# Nanobody recognition of a helix-turn-helix protein

The target is a helix-turn-helix domain-containing protein from Enterobacterales.

Target sequence: MEELRIFLNSLSSDEQRMFACECGTSIGYLRKALSKGQVLGASLCVLIERASNGEVTRQQLRPFDWMNIWPELEDTKTLTQPLSGSLIHENQA

Starting nanobody, numbered sequentially along the chain: QVQLQESGGGLVQAGGSLRLSCAVSGSLFRFYNMDWYRQAPGKQRELVASLTRFGKTDYADSVKGRFTITRDNAKNTVYLQMNSLKPEDTAVYYCHASRVLNLRLGRYEDYWGQGTQVTVSS

A model of the two together, with the target as the first chain:
């Protein structure tokens, strides 16, 4: 969760709102969750990881129980993505 | 409608340098992830370099240490500095911009430039 606070604080106000919208939530919701130490839902954790291009990971967002939700991540090295988030770069031609 | 215009391609001798530019129209440039791709004749288009709107970069192994992607949000422009060029770098280079609109709904947009030819002579 601290990683999310640091990430959001690195953004301008407009960027923070845009980021939250990309995740299908609001900046107000994210700030309230950070303030109260609220655990974010598993779906939202995935969307935050994707929208941040891996700057904030789901393991960082749920450090105590991510293995119970995503056990497949225990042995998987974090993807060094050849993609930039929304990139569809595999060319069928 | 977002438009991308590449420039800076041309003919250069091996060991030389070129800097590609890609100008992006509109007011939303700072929200785009920017990529450079290339396609040589008879080959598949490949990712060369990527730069997220958050400043994270990644490079194809074949260009690491030689190519640098940068952006200037004030000029709505992304650059590809290409140093120590080799004949195998000969290709059409494409600028690509992408943005997620809403991940929950699977909405995104992306745009391609027309490409600029880079030819590296031996």
């Amino acid at each position: 969760m601290e990683e999310l606070r640091i990430f959001l604080n690195s953004l301008s106000s407009d960027e923070q709102r845009m980021f939250a919208c990309e995740c299908g939530t609001s900046i107000g919701y994210l700030r309230k969750a950070l303030s109260k130490g609220q655990v974010l839902g598993a779906s939202l954790c995935v969307l935050i990881e994707r929208a941040s291009n891996g700057e904030v990971t789901r393991q960082q967002l749920r450090p105590f129980d991510w293995m119970n939700i995503w056990p497949e991540l225990e042995d998987t090295k974090t993807l060094t993505q050849p993609l930039s988030g929304s990139l569809i770069h595999e060319n069928q031609a | 409608q977002v438009q991308l215009q590449e420039s800076g391609g041309g003919l250069v001798q091996a060991g030389g340098s070129l800097r590609l530019s890609c100008a992006v129209s509109g007011s939303l440039f700072r929200f785009y992830n920017m990529d450079w791709y290339r396609q040589a004749p008879g080959k598949q288009r490949e990712l060369v370099a990527s730069l997220t709107r958050f400043g994270k970069t990644d490079y194809a192994d074949s260009v690491k240490g030689r190519f640098t992607i940068t952006r200037d949000n004030a000029k709505n422009t992304v650059y590809l500095q290409m140093n120590s060029l080799k004949p195998e770098d000969t290709a059409v280079y494409y600028c690509h911009a992408s943005r997620v609109l809403n991940l929950r709904l699977g909405r995104y947009e992306d745009y391609w430039g027309q490409g600029t030819q880079v030819t590296v002579s031996s």

All structures and binding outcomes here are computational predictions, and none comes from an experiment.

1. The variant carrying L103V and Y108I is predicted to bind worse than the starting sequence, which remains the parent. In the parent's CDR3, L103 lies against target L47, R50 and A51 and forms a main-chain hydrogen bond with target E22, while Y108 has no lasting contact. The variant cannot be placed reliably. Valine may be too short for this patch, though the substitutions are not tested separately.

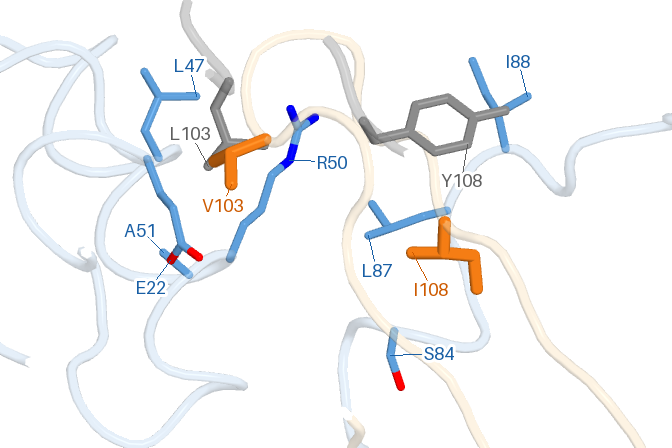
L103V and Y108I, with old side chains in gray, new ones in orange, and target residues including E22, L47, R50 and A51 in blue. Here and below, any dashes link polar atoms that lie close in one sampled model; only those that persist from model to model count as bonds in the text.

2. R30Y is predicted to bind worse. Binder R30, in CDR1, only grazes target E15, yet with tyrosine the model finds no dependable binding mode. Arginine's charge may be useful near this acidic residue even without close contact.

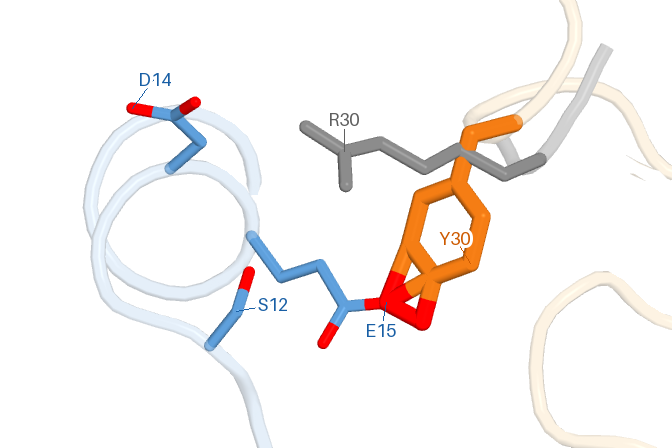
R30Y beside target S12, D14 and E15.

3. With F31Y and Y108S, the nanobody is predicted to bind far better, and this variant becomes the parent sequence. Binder Y31 rests on target E15 and M18 as phenylalanine did, keeping the ring and adding a hydroxyl. S108, like the tyrosine before it, makes no persistent contact. The binder shifts on the target, but the contacts do not show which substitution produces the gain.

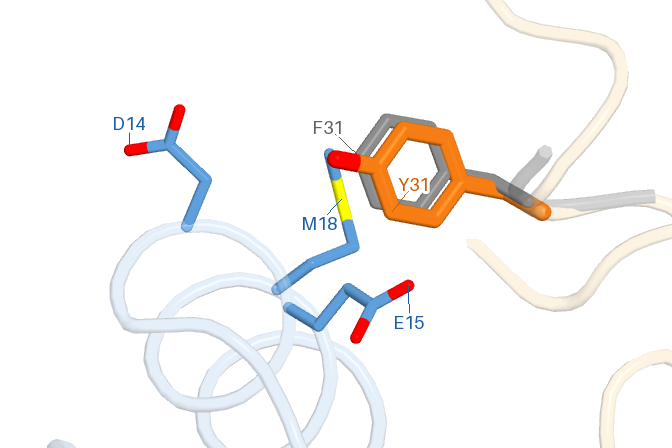
F31Y beside target D14, E15 and M18.

4. V100D together with L103I is predicted to bind far worse, and the model cannot settle on a complex. The parent's V100 sits against target E22, so aspartate would bring like charges together. Isoleucine at binder position 103 branches closer to the backbone than leucine and may fit target L47, R50 and A51 less well. Either could be responsible.

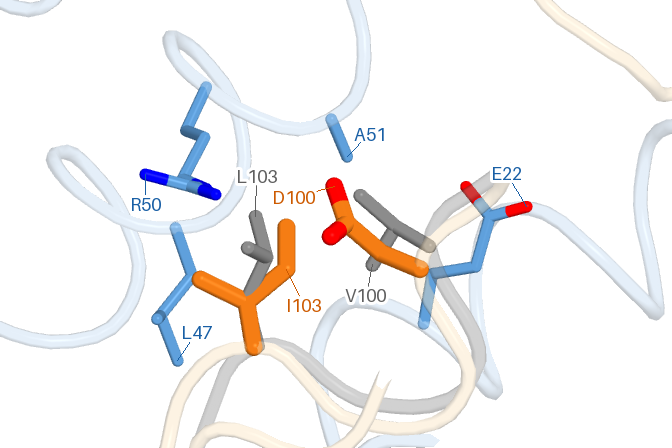
V100D and L103I with target E22, L47, R50 and A51.

5. The pair R30P and L101Y is predicted to bind worse. Proline loses the light touch of binder R30 on target E15, while Y101 merely skims target C21 and E22, as leucine did. The binder moves, and the larger ring finds no new packing to offset the lost charge or a stiffer CDR1.

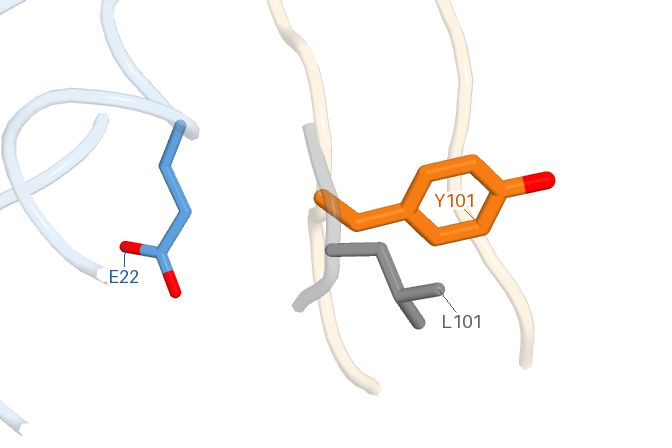
L101Y near target E22.

6. F54Q alone gives a variant predicted to bind far worse. In the parent's CDR2, F54 nestles against target F7, L11 and S52, whereas the glutamine variant has no reliable placement. A flexible polar amide is probably a poor substitute for a ring on this largely nonpolar surface.

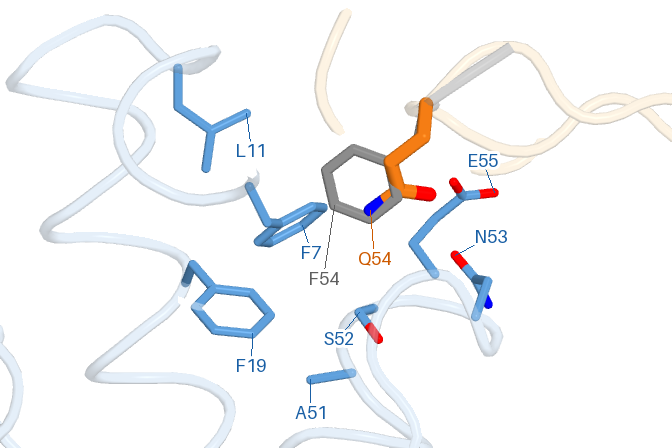
F54Q laid onto the parent's pose, with target F7, L11, F19 and S52.

7. R99D is predicted to bind worse. Binder R99 just reaches target M18, and aspartate makes no stable contact, but the interface rearranges. Binder R53 gains a hydrogen bond to the backbone of target A51, and binder F54 leaves target S52 and picks up E15 and M18. Binder Y31 loses target E15, and binder L103 loses its main-chain bond to target E22. The charge reversal seems to act by displacing other contacts.

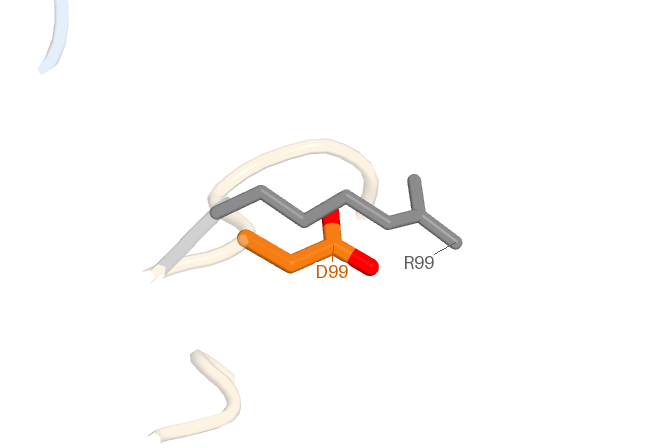
R99D with the old binder laid onto the new pose and no target residue close enough to draw.

8. The N102H variant is predicted to bind far worse. Both side chains only brush target C21, E22 and G24, but the binder shifts and its R104 loses a hydrogen bond to the backbone of target G24. The bulkier histidine may disturb the CDR3 conformation that positions this arginine.

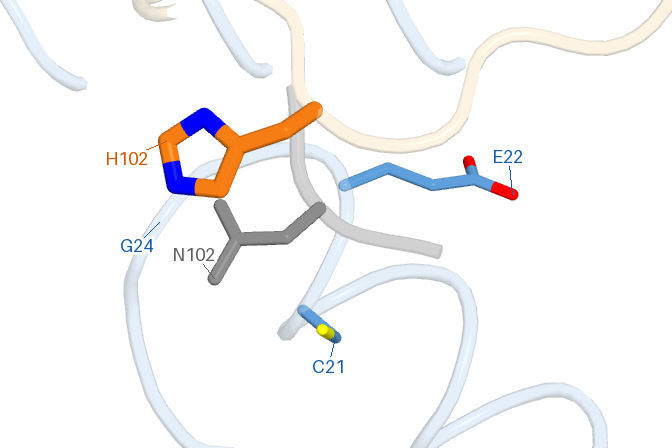
N102H beside target C21, E22 and G24.

9. With R104D, the nanobody is predicted to bind far worse. The parent's R104 donates a hydrogen bond to the backbone of target G24 and leans on target L47. Aspartate is short and cannot donate such a bond, which may explain why no credible complex emerges.

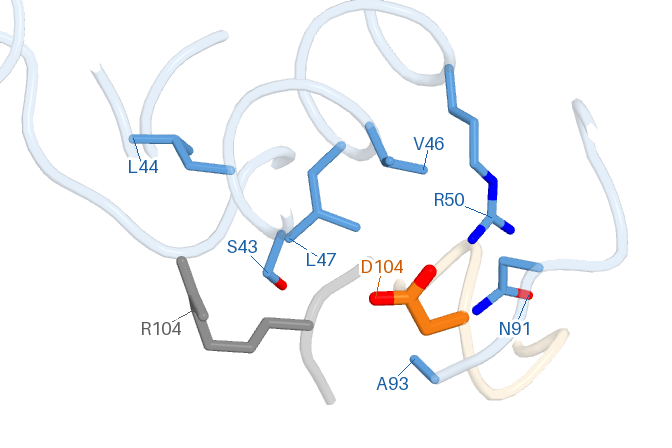
R104D laid onto the parent's pose, near target S43, L44, L47 and R50.

10. Combining Y31L with L103E is predicted to make the nanobody bind far worse, with no well-defined binding mode. Leucine removes the ring that covers target E15 and M18. Glutamate puts a charge where binder L103 meets target L47, R50 and A51, and any attraction to R50 appears insufficient to rescue the pair.

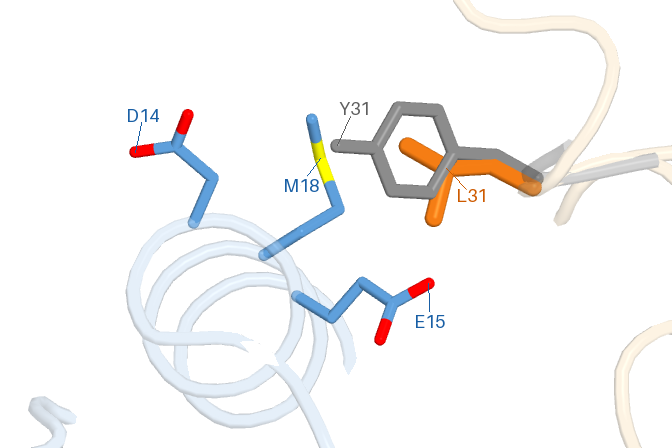
Y31L laid onto the parent's pose, with target D14, E15 and M18.

11. A variant with R30K and R104F is predicted to bind worse. Binder K30 stays positive and lightly touches target S12 as well as E15. Binder F104 preserves the packing on target L47 but loses the hydrogen bond to G24. The milder setback than with R104D suggests that packing supplies part of arginine's value, although R30K clouds the comparison.

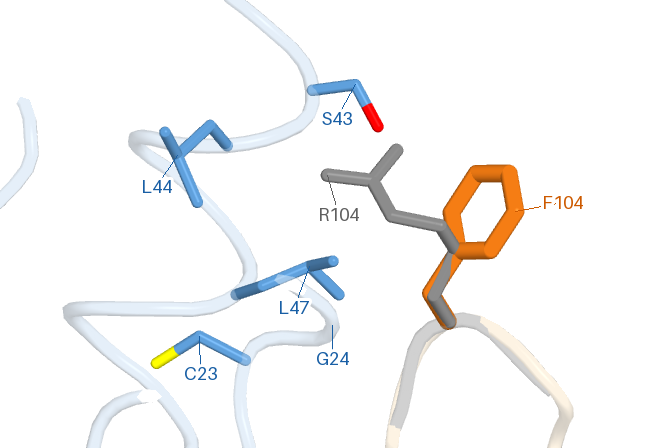
R104F with target C23, G24, L44 and L47.

12. N33L is predicted to bind far worse. Binder N33 sits at the fringe of target N53, whereas leucine packs against target G85, and binder R30 gains a salt bridge to target E15. These added contacts do not explain the decline.

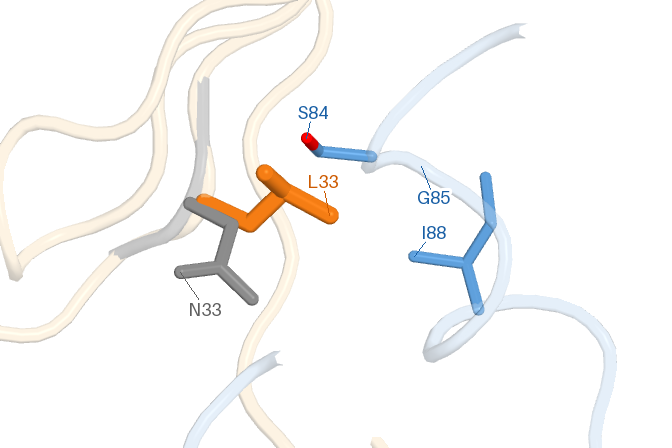
N33L with the old binder laid onto the new pose, near target S84, G85 and I88.

13. The variant with D35T and S98V is predicted to bind better and becomes the parent sequence. Neither position holds a contact with the target, before or after. Elsewhere, binder R30 gains a salt bridge to target E15 and binder T52 a hydrogen bond to target N53, while binder L103 loses target L47. Both new residues are β-branched and may steady the strands beneath the loops, but their contributions cannot be separated.

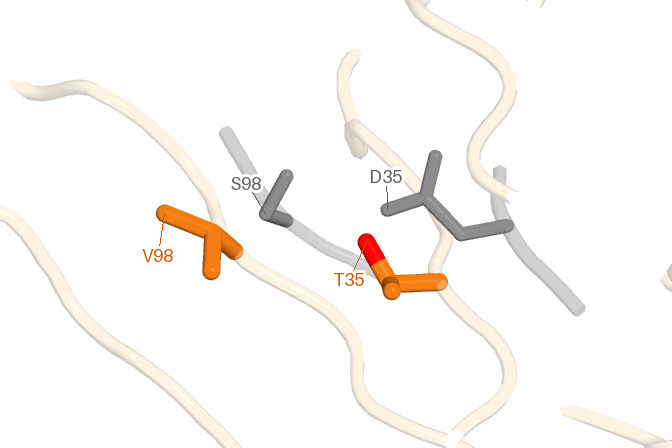
D35T and S98V, with no target residue close enough to draw.

14. On its own, L103N is predicted to bind far worse and yields no trustworthy complex. The parent's leucine packs against target R50 and A51 and shares a main-chain hydrogen bond with target E22. Asparagine is similar in size and has the same backbone groups, so the loss points to a need for nonpolar packing.

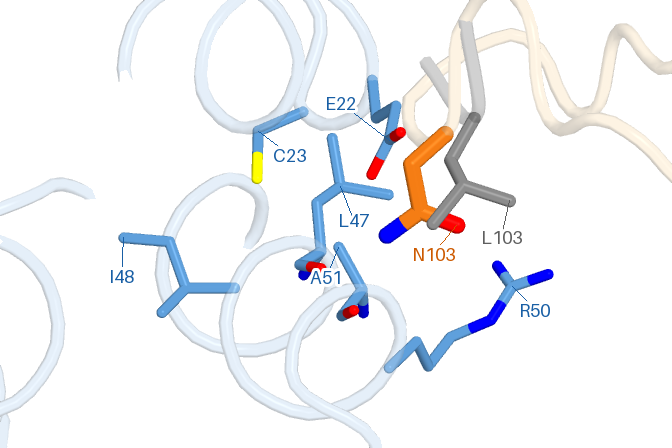
L103N laid onto the parent's pose, with target E22, L47, R50 and A51.

15. R53F with L103Y is predicted to bind far worse, and the binder's position becomes uncertain. Phenylalanine cannot form the salt bridge that binder R53 makes with target E22, and tyrosine may be too large for leucine's place against target R50 and A51. The blame could lie with either or both.

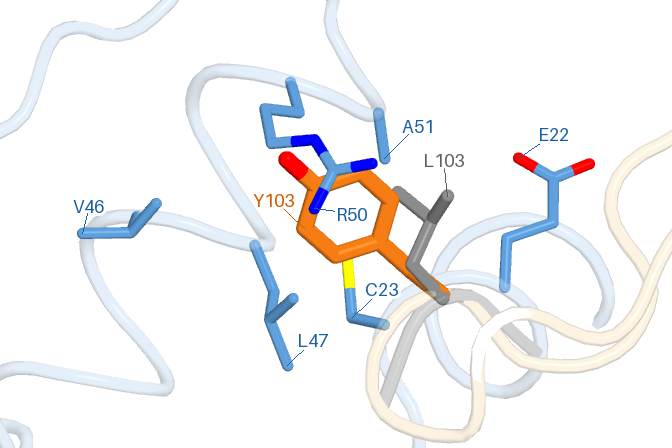
L103Y laid onto the parent's pose, with target E22, L47, R50 and A51.

16. Y31L and F54K together are predicted to bind far worse, leaving no convincing placement. The binder gives up one ring on target E15 and M18 and another on target F7, L11, F19 and S52. Lysine on that nonpolar patch is plausibly costly, as with F54Q, but the share due to Y31L is unknown.

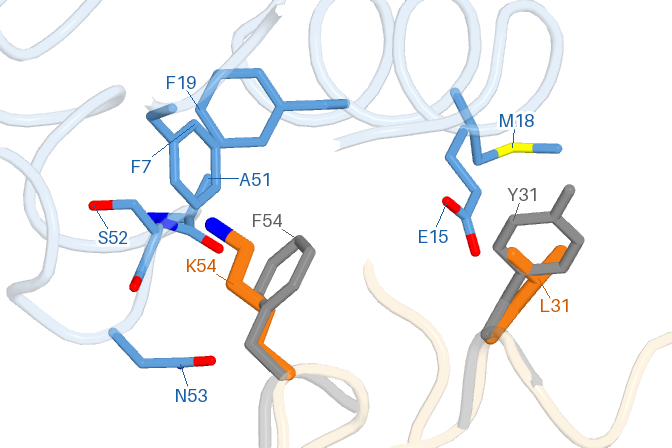
Y31L and F54K laid onto the parent's pose, with target F7, E15, M18, F19 and S52.

17. With V100Y, the nanobody is predicted to bind better, and the substitution is kept. Valine packs only against target E22, while tyrosine also reaches target A51. The binder shifts and its T52 loses the hydrogen bond to target N53, but the broader coverage by the ring apparently outweighs this.

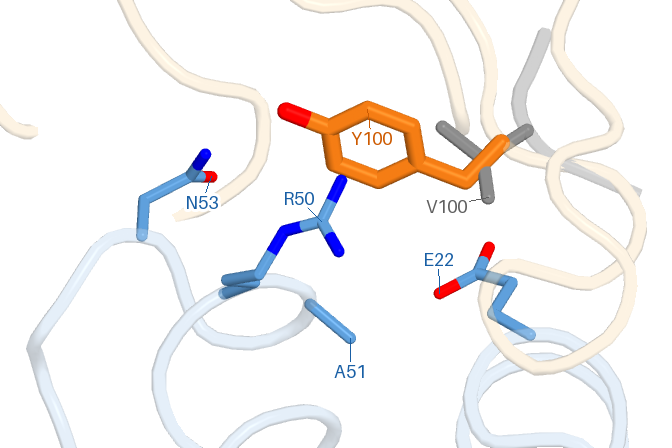
V100Y with target E22, R50, A51 and N53.

This last variant is the best overall. It carries F31Y, D35T, S98V, V100Y and Y108S and is predicted to bind far better than the starting nanobody, with a confidently modelled interface.

Final sequence: QVQLQESGGGLVQAGGSLRLSCAVSGSLFRYYNMTWYRQAPGKQRELVASLTRFGKTDYADSVKGRFTITRDNAKNTVYLQMNSLKPEDTAVYYCHAVRYLNLRLGRSEDYWGQGTQVTVSS

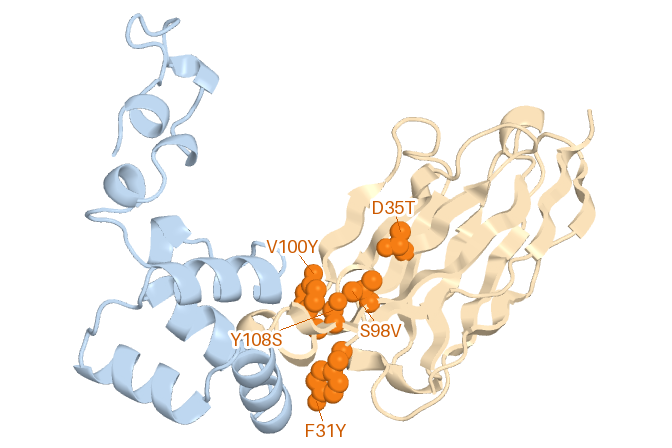
The final complex, with the target in pale blue, the binder in pale orange and the side chains that differ from the start as orange spheres.

The predictions favor a binder that combines nonpolar packing with positive charge near the target's acidic residues. Aromatic rings suit binder position 31 on target E15 and M18, position 54 on target F7, L11, S52 and E55, and position 100 on target E22 and A51. Leucine is preferred at binder position 103, where it packs on target R50 and A51 and its backbone bonds to target E22. Arginine suits binder positions 30 and 53, which in the final model pair with target D14 and E22 respectively, and position 104, which bonds to the backbone of target G24 and rests on L47. Binder T52 adds packing on target N53, and T35 with V98 appears to help indirectly.

The predictions argue against polar or charged replacements for binder F54 and L103, and against aspartate at binder positions 99, 104 and probably 100. They also favor keeping binder N33 and N102, where a single substitution is very costly in the model even though each asparagine scarcely meets the target.